The target is a DUF424 family protein from a Micrarchaeota archaeon: MYINLSVRGEKRIVAACDSELLGQVFEEGGAILDLERHKSFYMGEKADAGKLGNALGKFDSANLVGKKAVGVALERGIAEKEDVKYIKKVPHLQIYRI

Starting antibody Fv (chains numbered sequentially; heavy residues marked H:, light L:, target residues unprefixed): VH: QVQLVQSGAEVKKPGASVKVSCKASGYTFRLYAMQWVRQAPGQGLEWMGEIDIILDLIEYTENFKDRVTMTRDTSTSTVYMELSSLRSEDTAVYYCARDPWDGESEEDRQVWGQGTLVTVSS VL: DIQMTQSPSSLSASVGDRVTITCGASENIYYNLNWYQQKPGKAPKLLIYGADDLEDGVPSRFSGSGSGTDFTLTISSLQPEDFATYYCQNIYNNIYTFGQGTKVEIK

Here is the predicted structure of the unmutated complex.
Amino acid sequence: MYINLSVRGEKRIVAACDSELLGQVFEEGGAILDLERHKSFYMGEKADAGKLGNALGKFDSANLVGKKAVGVALERGIAEKEDVKYIKKVPHLQIYRI
Amino acid sequence: QVQLVQSGAEVKKPGASVKVSCKASGYTFRLYAMQWVRQAPGQGLEWMGEIDIILDLIEYTENFKDRVTMTRDTSTSTVYMELSSLRSEDTAVYYCARDPWDGESEEDRQVWGQGTLVTVSS
Amino acid sequence: DIQMTQSPSSLSASVGDRVTITCGASENIYYNLNWYQQKPGKAPKLLIYGADDLEDGVPSRFSGSGSGTDFTLTISSLQPEDFATYYCQNIYNNIYTFGQGTKVEIK
């Protein structure tokens, strides 16, 4: 998968996307998941489960796309299956810390 | 070491069911989806479906959706594939296969089980 | 389900030959295609993922190209160990169908 770690206004952001999904557009009903238009938000460096898991140890928000990226968050218990949204069976998870 | 160990060969009559197990070891079972693929003698690979362990998502091809059931037991790190209403053309080797990860370790490579021969004869 | 059609079904070639195998998808799958090699009595081995990304440990004589509905596997200089059956696989849209296979034989 790809991971992009960024900081915006002192907020740490973890963006990750399964490699096979980048450059694709998924549309279902009125909802769109446009991974071509938003490619640069997710595209940083290659990462395995361990690297993403470490980044999810401390963050202000996370935006995760794909079963591999979302699976890491669920395995670490920082989100629940009910928090996951789907477009064309592609899982998408957004987490905000207060 | 990552391993997928499947249950042994089975001989069945037409109309019966078969349940093949695939026991995983050497990795975090819930992080990887498990696929089932079969190959009839002298024939090509046929993808049957996938179970995503942590998301509870199951997909079957149209050819199998009415006859196949995939389940998992996380306490034993085991995936099951059950095929019902067997016919002679279901004679094949059935493989479980784990999705690869983009990791740099050997543990992240695609892994296949050894295969399970199911013979359906009248 | 997305249908994958390989061509040719089989071919005969000599060591050193350039071999080209094609795979057509029934709908746009973007770059979501894998190539596998299978030798008799063995499980398939992943060669190329995402249409053109060579898997680690796979010799550089293997290459993949294409997108959308038309994909190609090329072996630039066939070696004795390359006589096998090759499969494409769609990995788009959660139903991961295989092509019917291409058997590469010694002439």
């Amino acid at each position: 998968m790809y991971i992009n770690l960024s900081v915006r206004g002192e907020k740490r952001i973890v963006a990750a996307c399964d490699s096979e999904l980048l450059g694709q557009v998924f549309e279902e009903g009125g909802a769109i998941l446009d991974l071509e238009r938003h490619k640069s938000f997710y595209m940083g460096e290659k990462a395995d489960a361990g690297k993403l898991g470490n980044a999810l140890g401390k963050f202000d928000s996370a935006n995760l796309v794909g079963k591999k990226a979302v699976g890491v968050a669920l395995e670490r218990g920082i989100a629940e299956k009910e928090d996951v949204k789907y477009i064309k069976k592609v899982p998408h998870l957004q987490i905000y810390r207060i | 070491q990552v391993q997928l160990v499947q249950s042994g060969a089975e001989v069945k009559k037409p109309g019966a069911s078969v349940k093949v197990s695939c026991k995983a070891s050497g990795y975090t079972f819930r992080l990887y989806a498990m696929q089932w693929v079969r190959q009839a003698p002298g024939q090509g690979l046929e993808w049957m479906g996938e179970i995503d362990i942590i998301l509870d998502l199951i997909e079957y091809t149209e050819n199998f959706k009415d006859r196949v059931t995939m389940t998992r037991d996380t306490s034993t790190s085991t995936v099951y594939m059950e095929l019902s209403s067997l016919r002679s053309e279901d004679t094949a080797v059935y493989y479980c296969a784990r999705d690869p990860w983009d990791g740099e370790s050997e543990e992240d490579r695609q892994v296949w089980g050894q295969g399970t021969l199911v013979t359906v004869s009248s | 389900d997305i249908q994958m059609t390989q061509s040719p079904s089989s071919l005969s070639a000599s060591v050193g030959d350039r071999v080209t195998i094609t795979c057509g998808a029934s709908e746009n799958i973007y770059y979501n295609l894998n190539w596998y090699q299978q030798k008799p009595g063995k499980a398939p081995k992943l060669l190329i993922y995402g249409a053109d990304d060579l898997e680690d440990g796979v010799p550089s004589r293997f290459s993949g190209s294409g997108s959308g509905t038309d994909f190609t596997l090329t072996i630039s200089s066939l070696q004795p160990e390359d006589f096998a059956t090759y499969y494409c696989q769609n990995i788009y849209n959660n139903i991961y169908t295989f092509g019917q296979g291409t058997k590469v034989e010694i002439k």

All structures and binding outcomes here came from computation, not from experiment.

## Mutant 1: H:57 and L:30

Proline in place of H:Leu57, with glycine in place of L:Tyr30, was predicted to diminish binding greatly. The leucine had rested against target Tyr86 and the tyrosine against Gln24. The mutant could not be placed reliably on the target; lost packing or altered loop backbones may have been responsible.

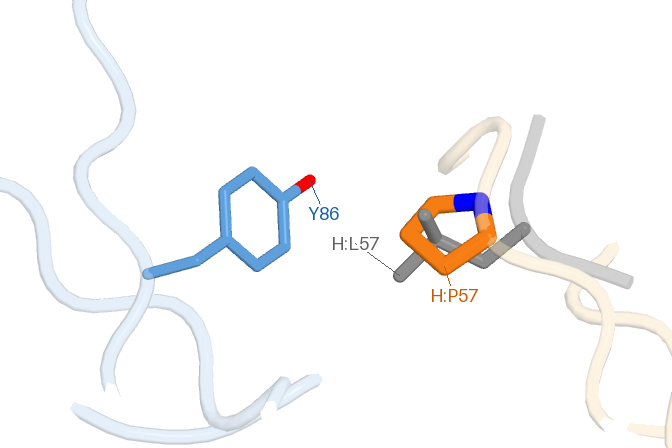
Proline (orange) in place of H:Leu57 (gray), with target Tyr86 (blue). Only one of the repeated predictions is pictured each time, with dashes for its possible hydrogen bonds; the text counts only contacts that most of the models share.

## Mutant 2: H:31 and H:50

With histidine in place of H:Leu31 and glycine in place of H:Glu50, predicted affinity fell sharply. The leucine had packed against Val72 and Glu75, while the glutamate had paired with Lys67. No dependable binding mode emerged, so either substitution could have been at fault.

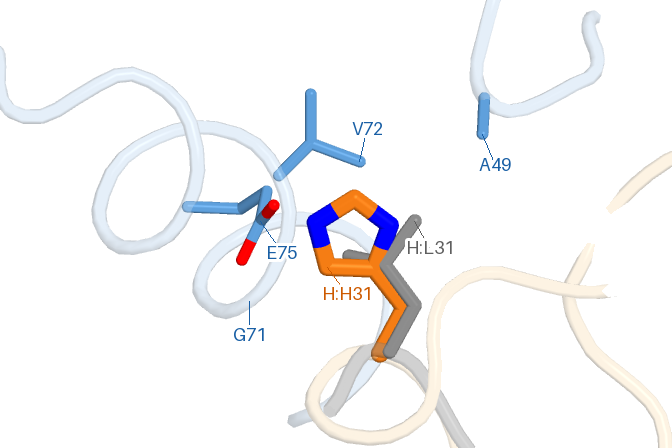
Histidine in place of H:Leu31, overlaid on the earlier pose, with Val72 and Glu75.

## Mutant 3: L:30 and L:94

Leucine in place of L:Tyr30 and aspartate in place of L:Asn94 were predicted to boost binding, and this mutant replaced the starting design as the current lead. Packing at L:30 moved from Gln24 to Gly23, and L:Asn32 gained a hydrogen bond to the Glu20 backbone. The aspartate only grazed Lys89. The smaller leucine may have let its loop settle closer, although neither substitution was tested alone.

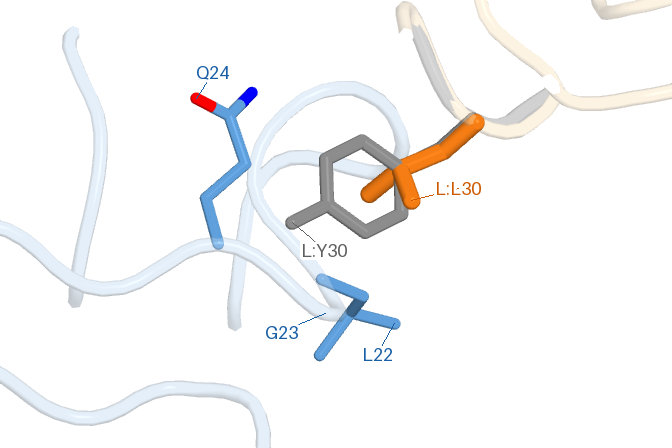
Leucine in place of L:Tyr30, with Gly23 and Gln24, the old binder overlaid on the new pose.

## Mutant 4: H:59, L:92 and L:93

This mutant carried glycine in place of H:Glu59, arginine in place of L:Tyr92 and histidine in place of L:Asn93. It was far inferior by the score. The glutamate had formed a salt bridge with Lys89, the tyrosine had leaned on Gln24, and the asparagine had hardly engaged. Losing the bridge was a plausible cost, but the model was too uncertain to show new contacts.

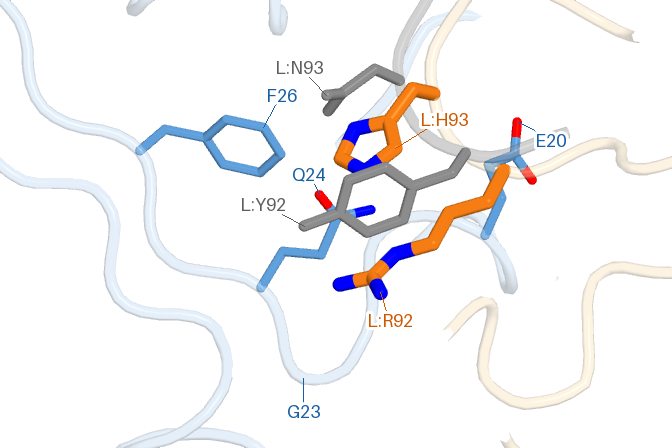
Arginine in place of L:Tyr92 and histidine in place of L:Asn93, with Gln24 and Phe26.

## Mutant 5: H:100 to H:102

Lysine in place of H:Pro100, aspartate in place of H:Trp101 and glutamate in place of H:Asp102 were predicted to stabilize the complex, and all were kept. H:100 retained its backbone hydrogen bond to Lys68. Where tryptophan had covered Met1, Ala49 and Lys68, aspartate lay against Asp48 and hydrogen-bonded to the Ala49 backbone. The longer acid at H:102 still bonded to Ser19 and also reached Lys46 and Ala47. Together these changes apparently outweighed the loss of H:Asp99's salt bridge to Lys67.

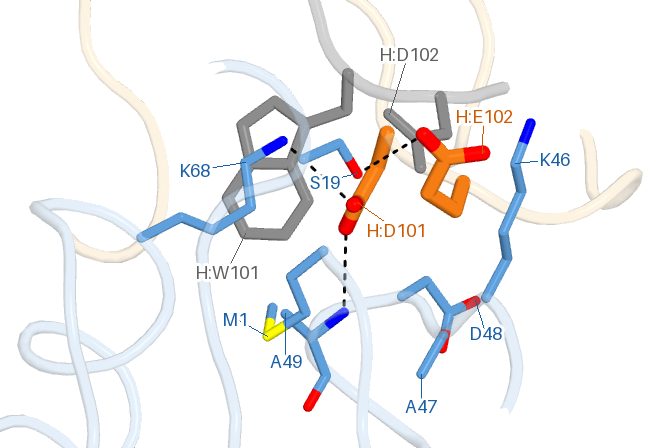
Aspartate in place of H:Trp101 and glutamate in place of H:Asp102, with Ser19, Lys46, Asp48 and Ala49.

## Mutant 6: L:92 and L:96

With lysine in place of both L:Tyr92 and L:Tyr96, predicted affinity rose, making this the current lead. L:Lys92 still packed against Gln24, now hydrogen-bonding to it through the backbone. Neither residue at L:96 touched the target consistently, so the contacts explained little of the gain.

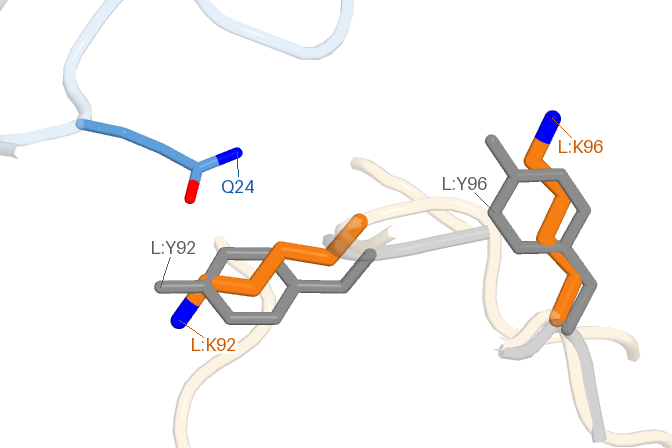
Lysine in place of L:Tyr92 and L:Tyr96, with Gln24.

## Mutant 7: H:28 and H:52

Asparagine in place of H:Thr28 and phenylalanine in place of H:Asp52 left predicted affinity about level, and the current lead stood. H:28 exchanged packing against Glu75 for a hydrogen bond, while H:52 stayed against Lys67. Any gain may have been offset as H:Leu55 left Pro91 and H:Lys100 lost its bond to Lys68.

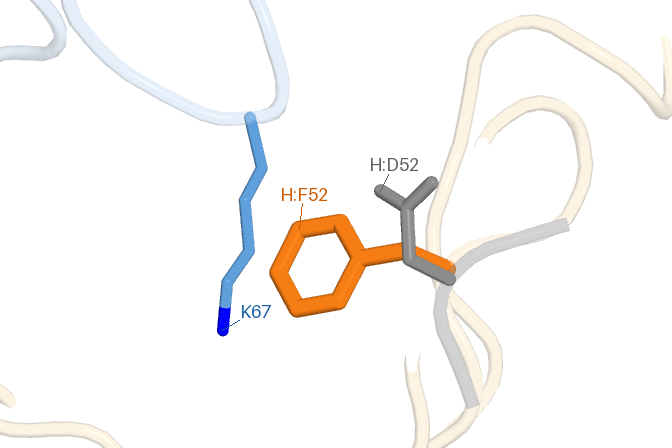
Phenylalanine in place of H:Asp52, with Lys67.

## Mutant 8: H:31 and H:54

Given lysine in place of H:Leu31 and valine in place of H:Ile54, the antibody was predicted to bind much more weakly. Lysine abandoned Val72 and Glu75, merely brushing Ala49 and Gly50. Valine kept Leu74 and the backbone hydrogen bond to Lys81, but traded Glu75 for Gly71. Reduced nonpolar packing along this target helix was the likely cost.

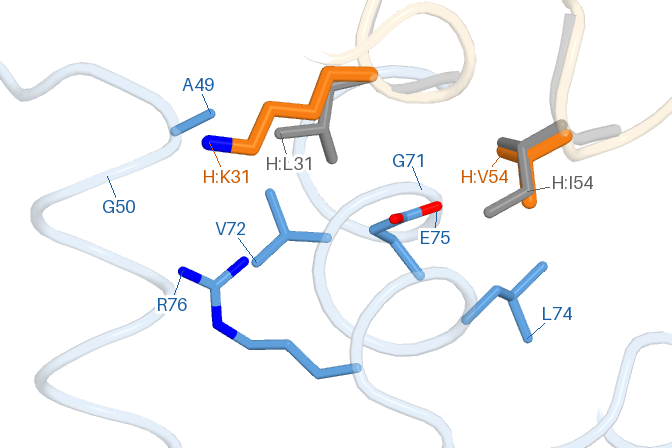
Lysine in place of H:Leu31 and valine in place of H:Ile54, with Val72, Leu74 and Glu75.

## Mutant 9: H:31, H:57 and L:53

Phenylalanine in place of H:Leu31, isoleucine in place of H:Leu57 and glutamine in place of L:Asp53 were predicted to destabilize the complex severely. The ring preserved the contacts at H:31 and added Ala49. However, isoleucine lost Tyr86 and glutamine gave up the salt bridge to Lys46, losses that may have outweighed the extra packing.

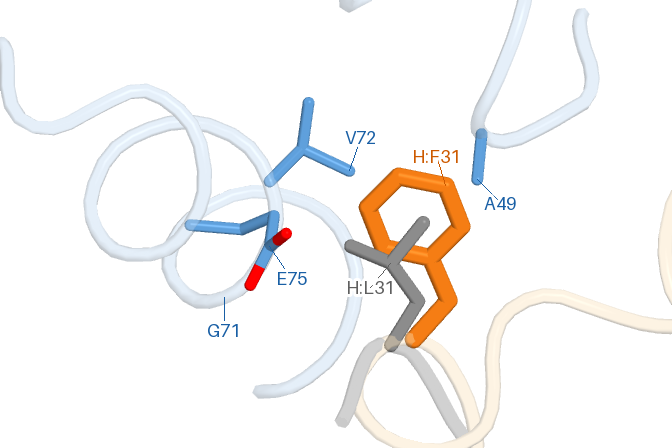
Phenylalanine in place of H:Leu31, with Ala49, Val72 and Glu75.

## Mutant 10: H:55, H:57 and H:102

With phenylalanine in place of H:Leu55, arginine in place of H:Leu57 and histidine in place of H:Glu102, predicted affinity fell steeply. Phenylalanine added Val70 and Gly71, but histidine lost the Ser19 hydrogen bond. Arginine left Tyr86 and, despite bonding to the Lys89 backbone, brought positive charge beside Lys67 and Lys89, which probably repelled it.

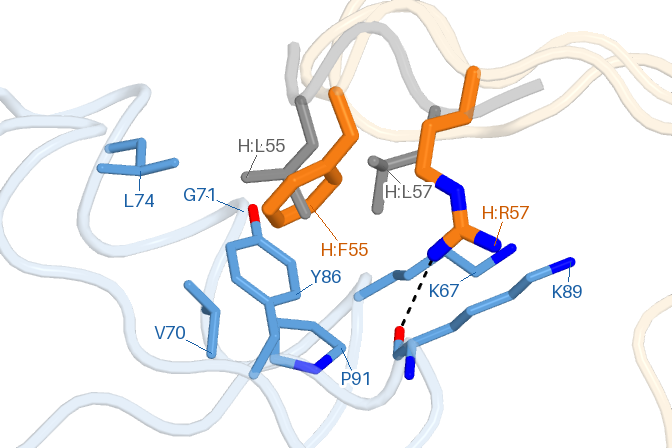
Phenylalanine in place of H:Leu55 and arginine in place of H:Leu57, with Lys67, Leu74 and Lys89.

## Mutant 11: H:28 and H:57

Phenylalanine in place of both H:Thr28 and H:Leu57 was predicted to diminish binding greatly. H:28 lost Glu75 and found no lasting partner. H:Phe57 met Lys67 and Tyr86 as leucine had, so the contacts did not fully explain so large a drop.

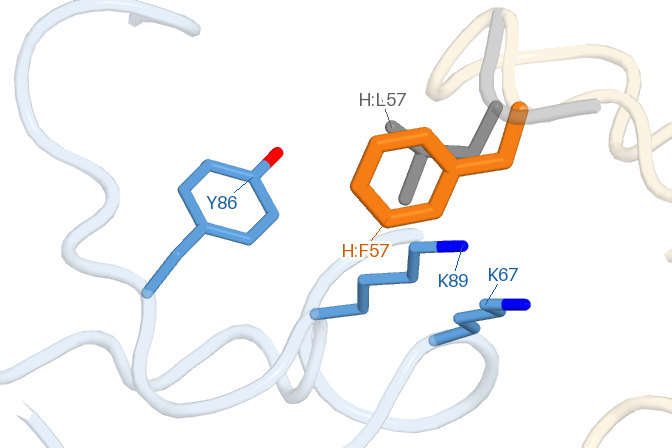
Phenylalanine in place of H:Leu57, with Lys67, Tyr86 and Lys89.

## Mutant 12: H:57, H:102 and L:32

This mutant had phenylalanine in place of H:Leu57 and aspartate in place of both H:Glu102 and L:Asn32. It was inferior by the score. The ring shifted from Tyr86 to Lys89, and the shorter acid at H:102 traded Ala47 for a bond to the Met1 backbone. L:Asp32 lost the hydrogen bond to the Glu20 backbone, perhaps because its side chain lacked asparagine's donor group.

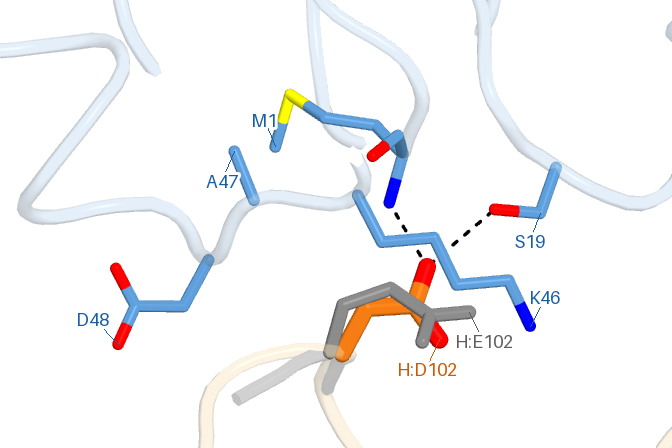
Aspartate in place of H:Glu102, with Met1, Ser19 and Lys46.

## Mutant 13: H:28, H:52 and H:109

With asparagine in place of H:Thr28, phenylalanine in place of H:Asp52 and leucine in place of H:Arg109, the antibody was predicted to bind more tightly and became the current lead. Asparagine again hydrogen-bonded to Glu75, the ring now spanned Lys67 and Lys68, and H:Glu102 gained a salt bridge to Lys46 and a bond to the Met1 backbone. Only H:Leu109 distinguished this design from mutant 7. Neither residue there made lasting target contact, so its benefit was presumably indirect, perhaps through the shape of CDR-H3.

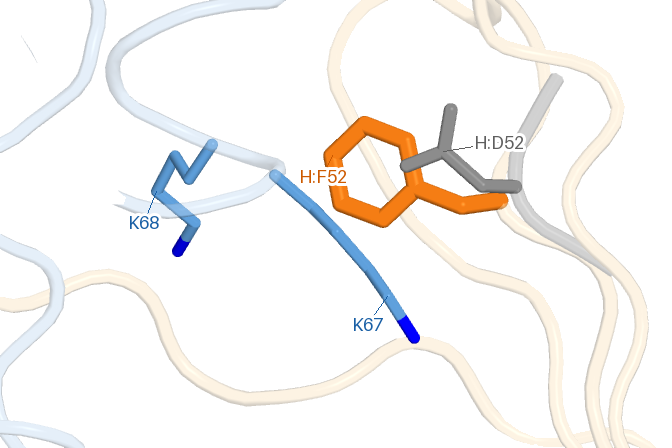
Phenylalanine in place of H:Asp52, with Lys67 and Lys68.

## Mutant 14: H:57 and L:94

Glutamate in place of H:Leu57 and asparagine in place of L:Asp94 made little difference to predicted affinity and were not kept. L:Asp94 had by now formed a salt bridge with Lys67. Asparagine surrendered it, but the glutamate made its own and hydrogen-bonded to Tyr86, suggesting that one acid compensated for the other.

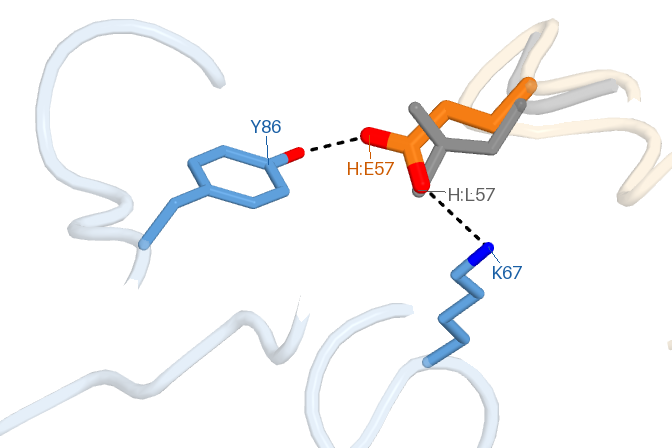
Glutamate in place of H:Leu57, with Lys67 and Tyr86.

## Mutant 15: H:31, H:50 and H:108

Isoleucine in place of H:Leu31, tyrosine in place of H:Glu50 and glutamate in place of H:Asp108 were predicted to destabilize the complex greatly. Isoleucine held Glu75 but lost Val72. Tyrosine packed against Lys67, which the acid had only skimmed, and H:108 withdrew from the like-charged Asp48. Losing Val72, or negative charge near Lys67, may have dominated.

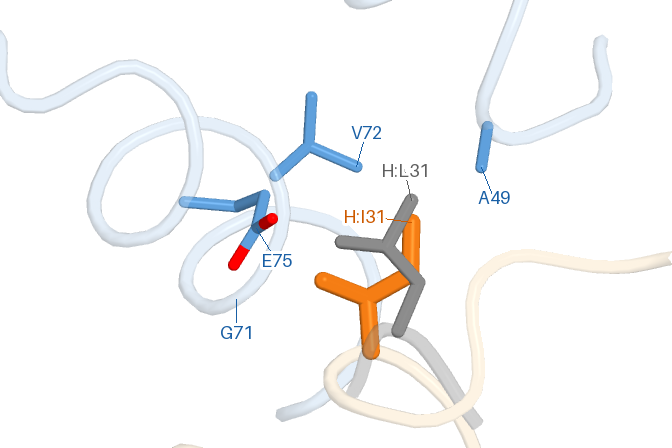
Isoleucine in place of H:Leu31, with Val72 and Glu75.

## Mutant 16: H:50, H:57 and H:101

Lysine in place of H:Glu50, valine in place of H:Leu57 and asparagine in place of H:Asp101 gave a mutant far inferior by the score. Its position on the target was unresolved. Possible causes included charge reversal near Lys67, shorter reach toward Tyr86, and removal of the salt bridge that H:Asp101 made with Lys68 in the current lead.

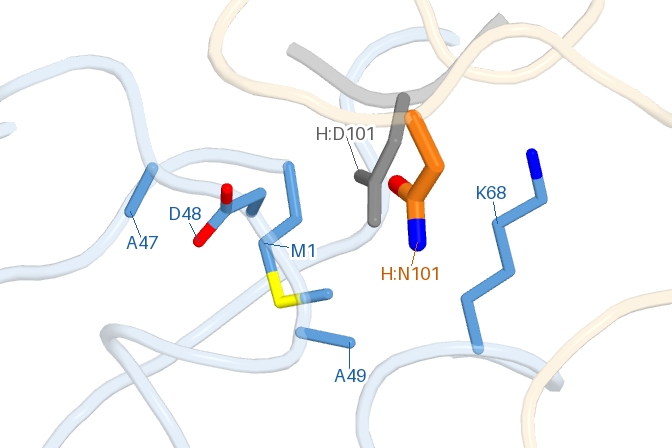
Asparagine in place of H:Asp101, with Asp48, Ala49 and Lys68.

## What the predictions favored

Mutant 13, which also carried the substitutions of mutants 3, 5 and 6, was best overall and far superior to the start by the score: VH: QVQLVQSGAEVKKPGASVKVSCKASGYNFRLYAMQWVRQAPGQGLEWMGEIFIILDLIEYTENFKDRVTMTRDTSTSTVYMELSSLRSEDTAVYYCARDKDEGESEEDLQVWGQGTLVTVSS VL: DIQMTQSPSSLSASVGDRVTITCGASENILYNLNWYQQKPGKAPKLLIYGADDLEDGVPSRFSGSGSGTDFTLTISSLQPEDFATYYCQNIKNDIKTFGQGTKVEIK

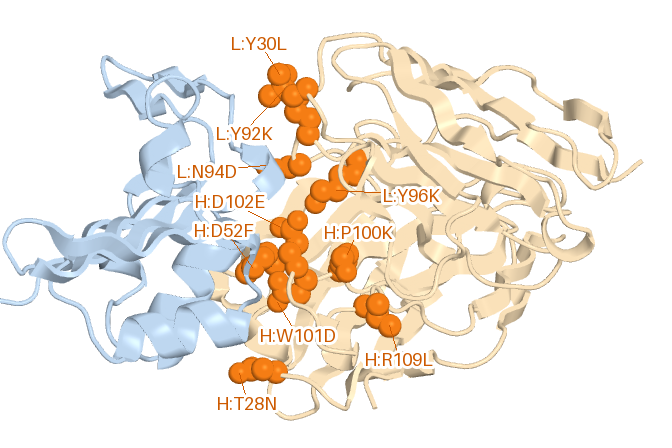
The final complex, with the target pale blue, the binder pale orange and substituted side chains as orange spheres.

The predictions favored aliphatic packing along the target helix from Lys67 to Glu75: H:Leu31 on Val72, H:Ile54 and H:Leu55 on Leu74, and H:Leu57 against Lys67 and Tyr86. H:Phe52 covered Lys67 and Lys68, while H:Asn28 and H:Arg30 gave Glu75 polar partners.

Around this patch, they favored acids facing the target's lysines: L:Asp94 for Lys67, H:Asp101 for Lys68, H:Glu59 for Lys89, and H:Glu102 and L:Asp53 for Lys46. Hydrogen bonds from L:Asn32 to Glu20 and from the L:Lys92 backbone to Gln24, with L:Leu30 against Gly23, completed the light chain's contribution.

Because substitutions came in groups, the warnings remained inferences. The predictions argued against replacing H:Leu31, adding positive charge near Lys67 or Lys89, removing a lysine's acidic partner without supplying another, and putting glycine or proline in place of contacting side chains.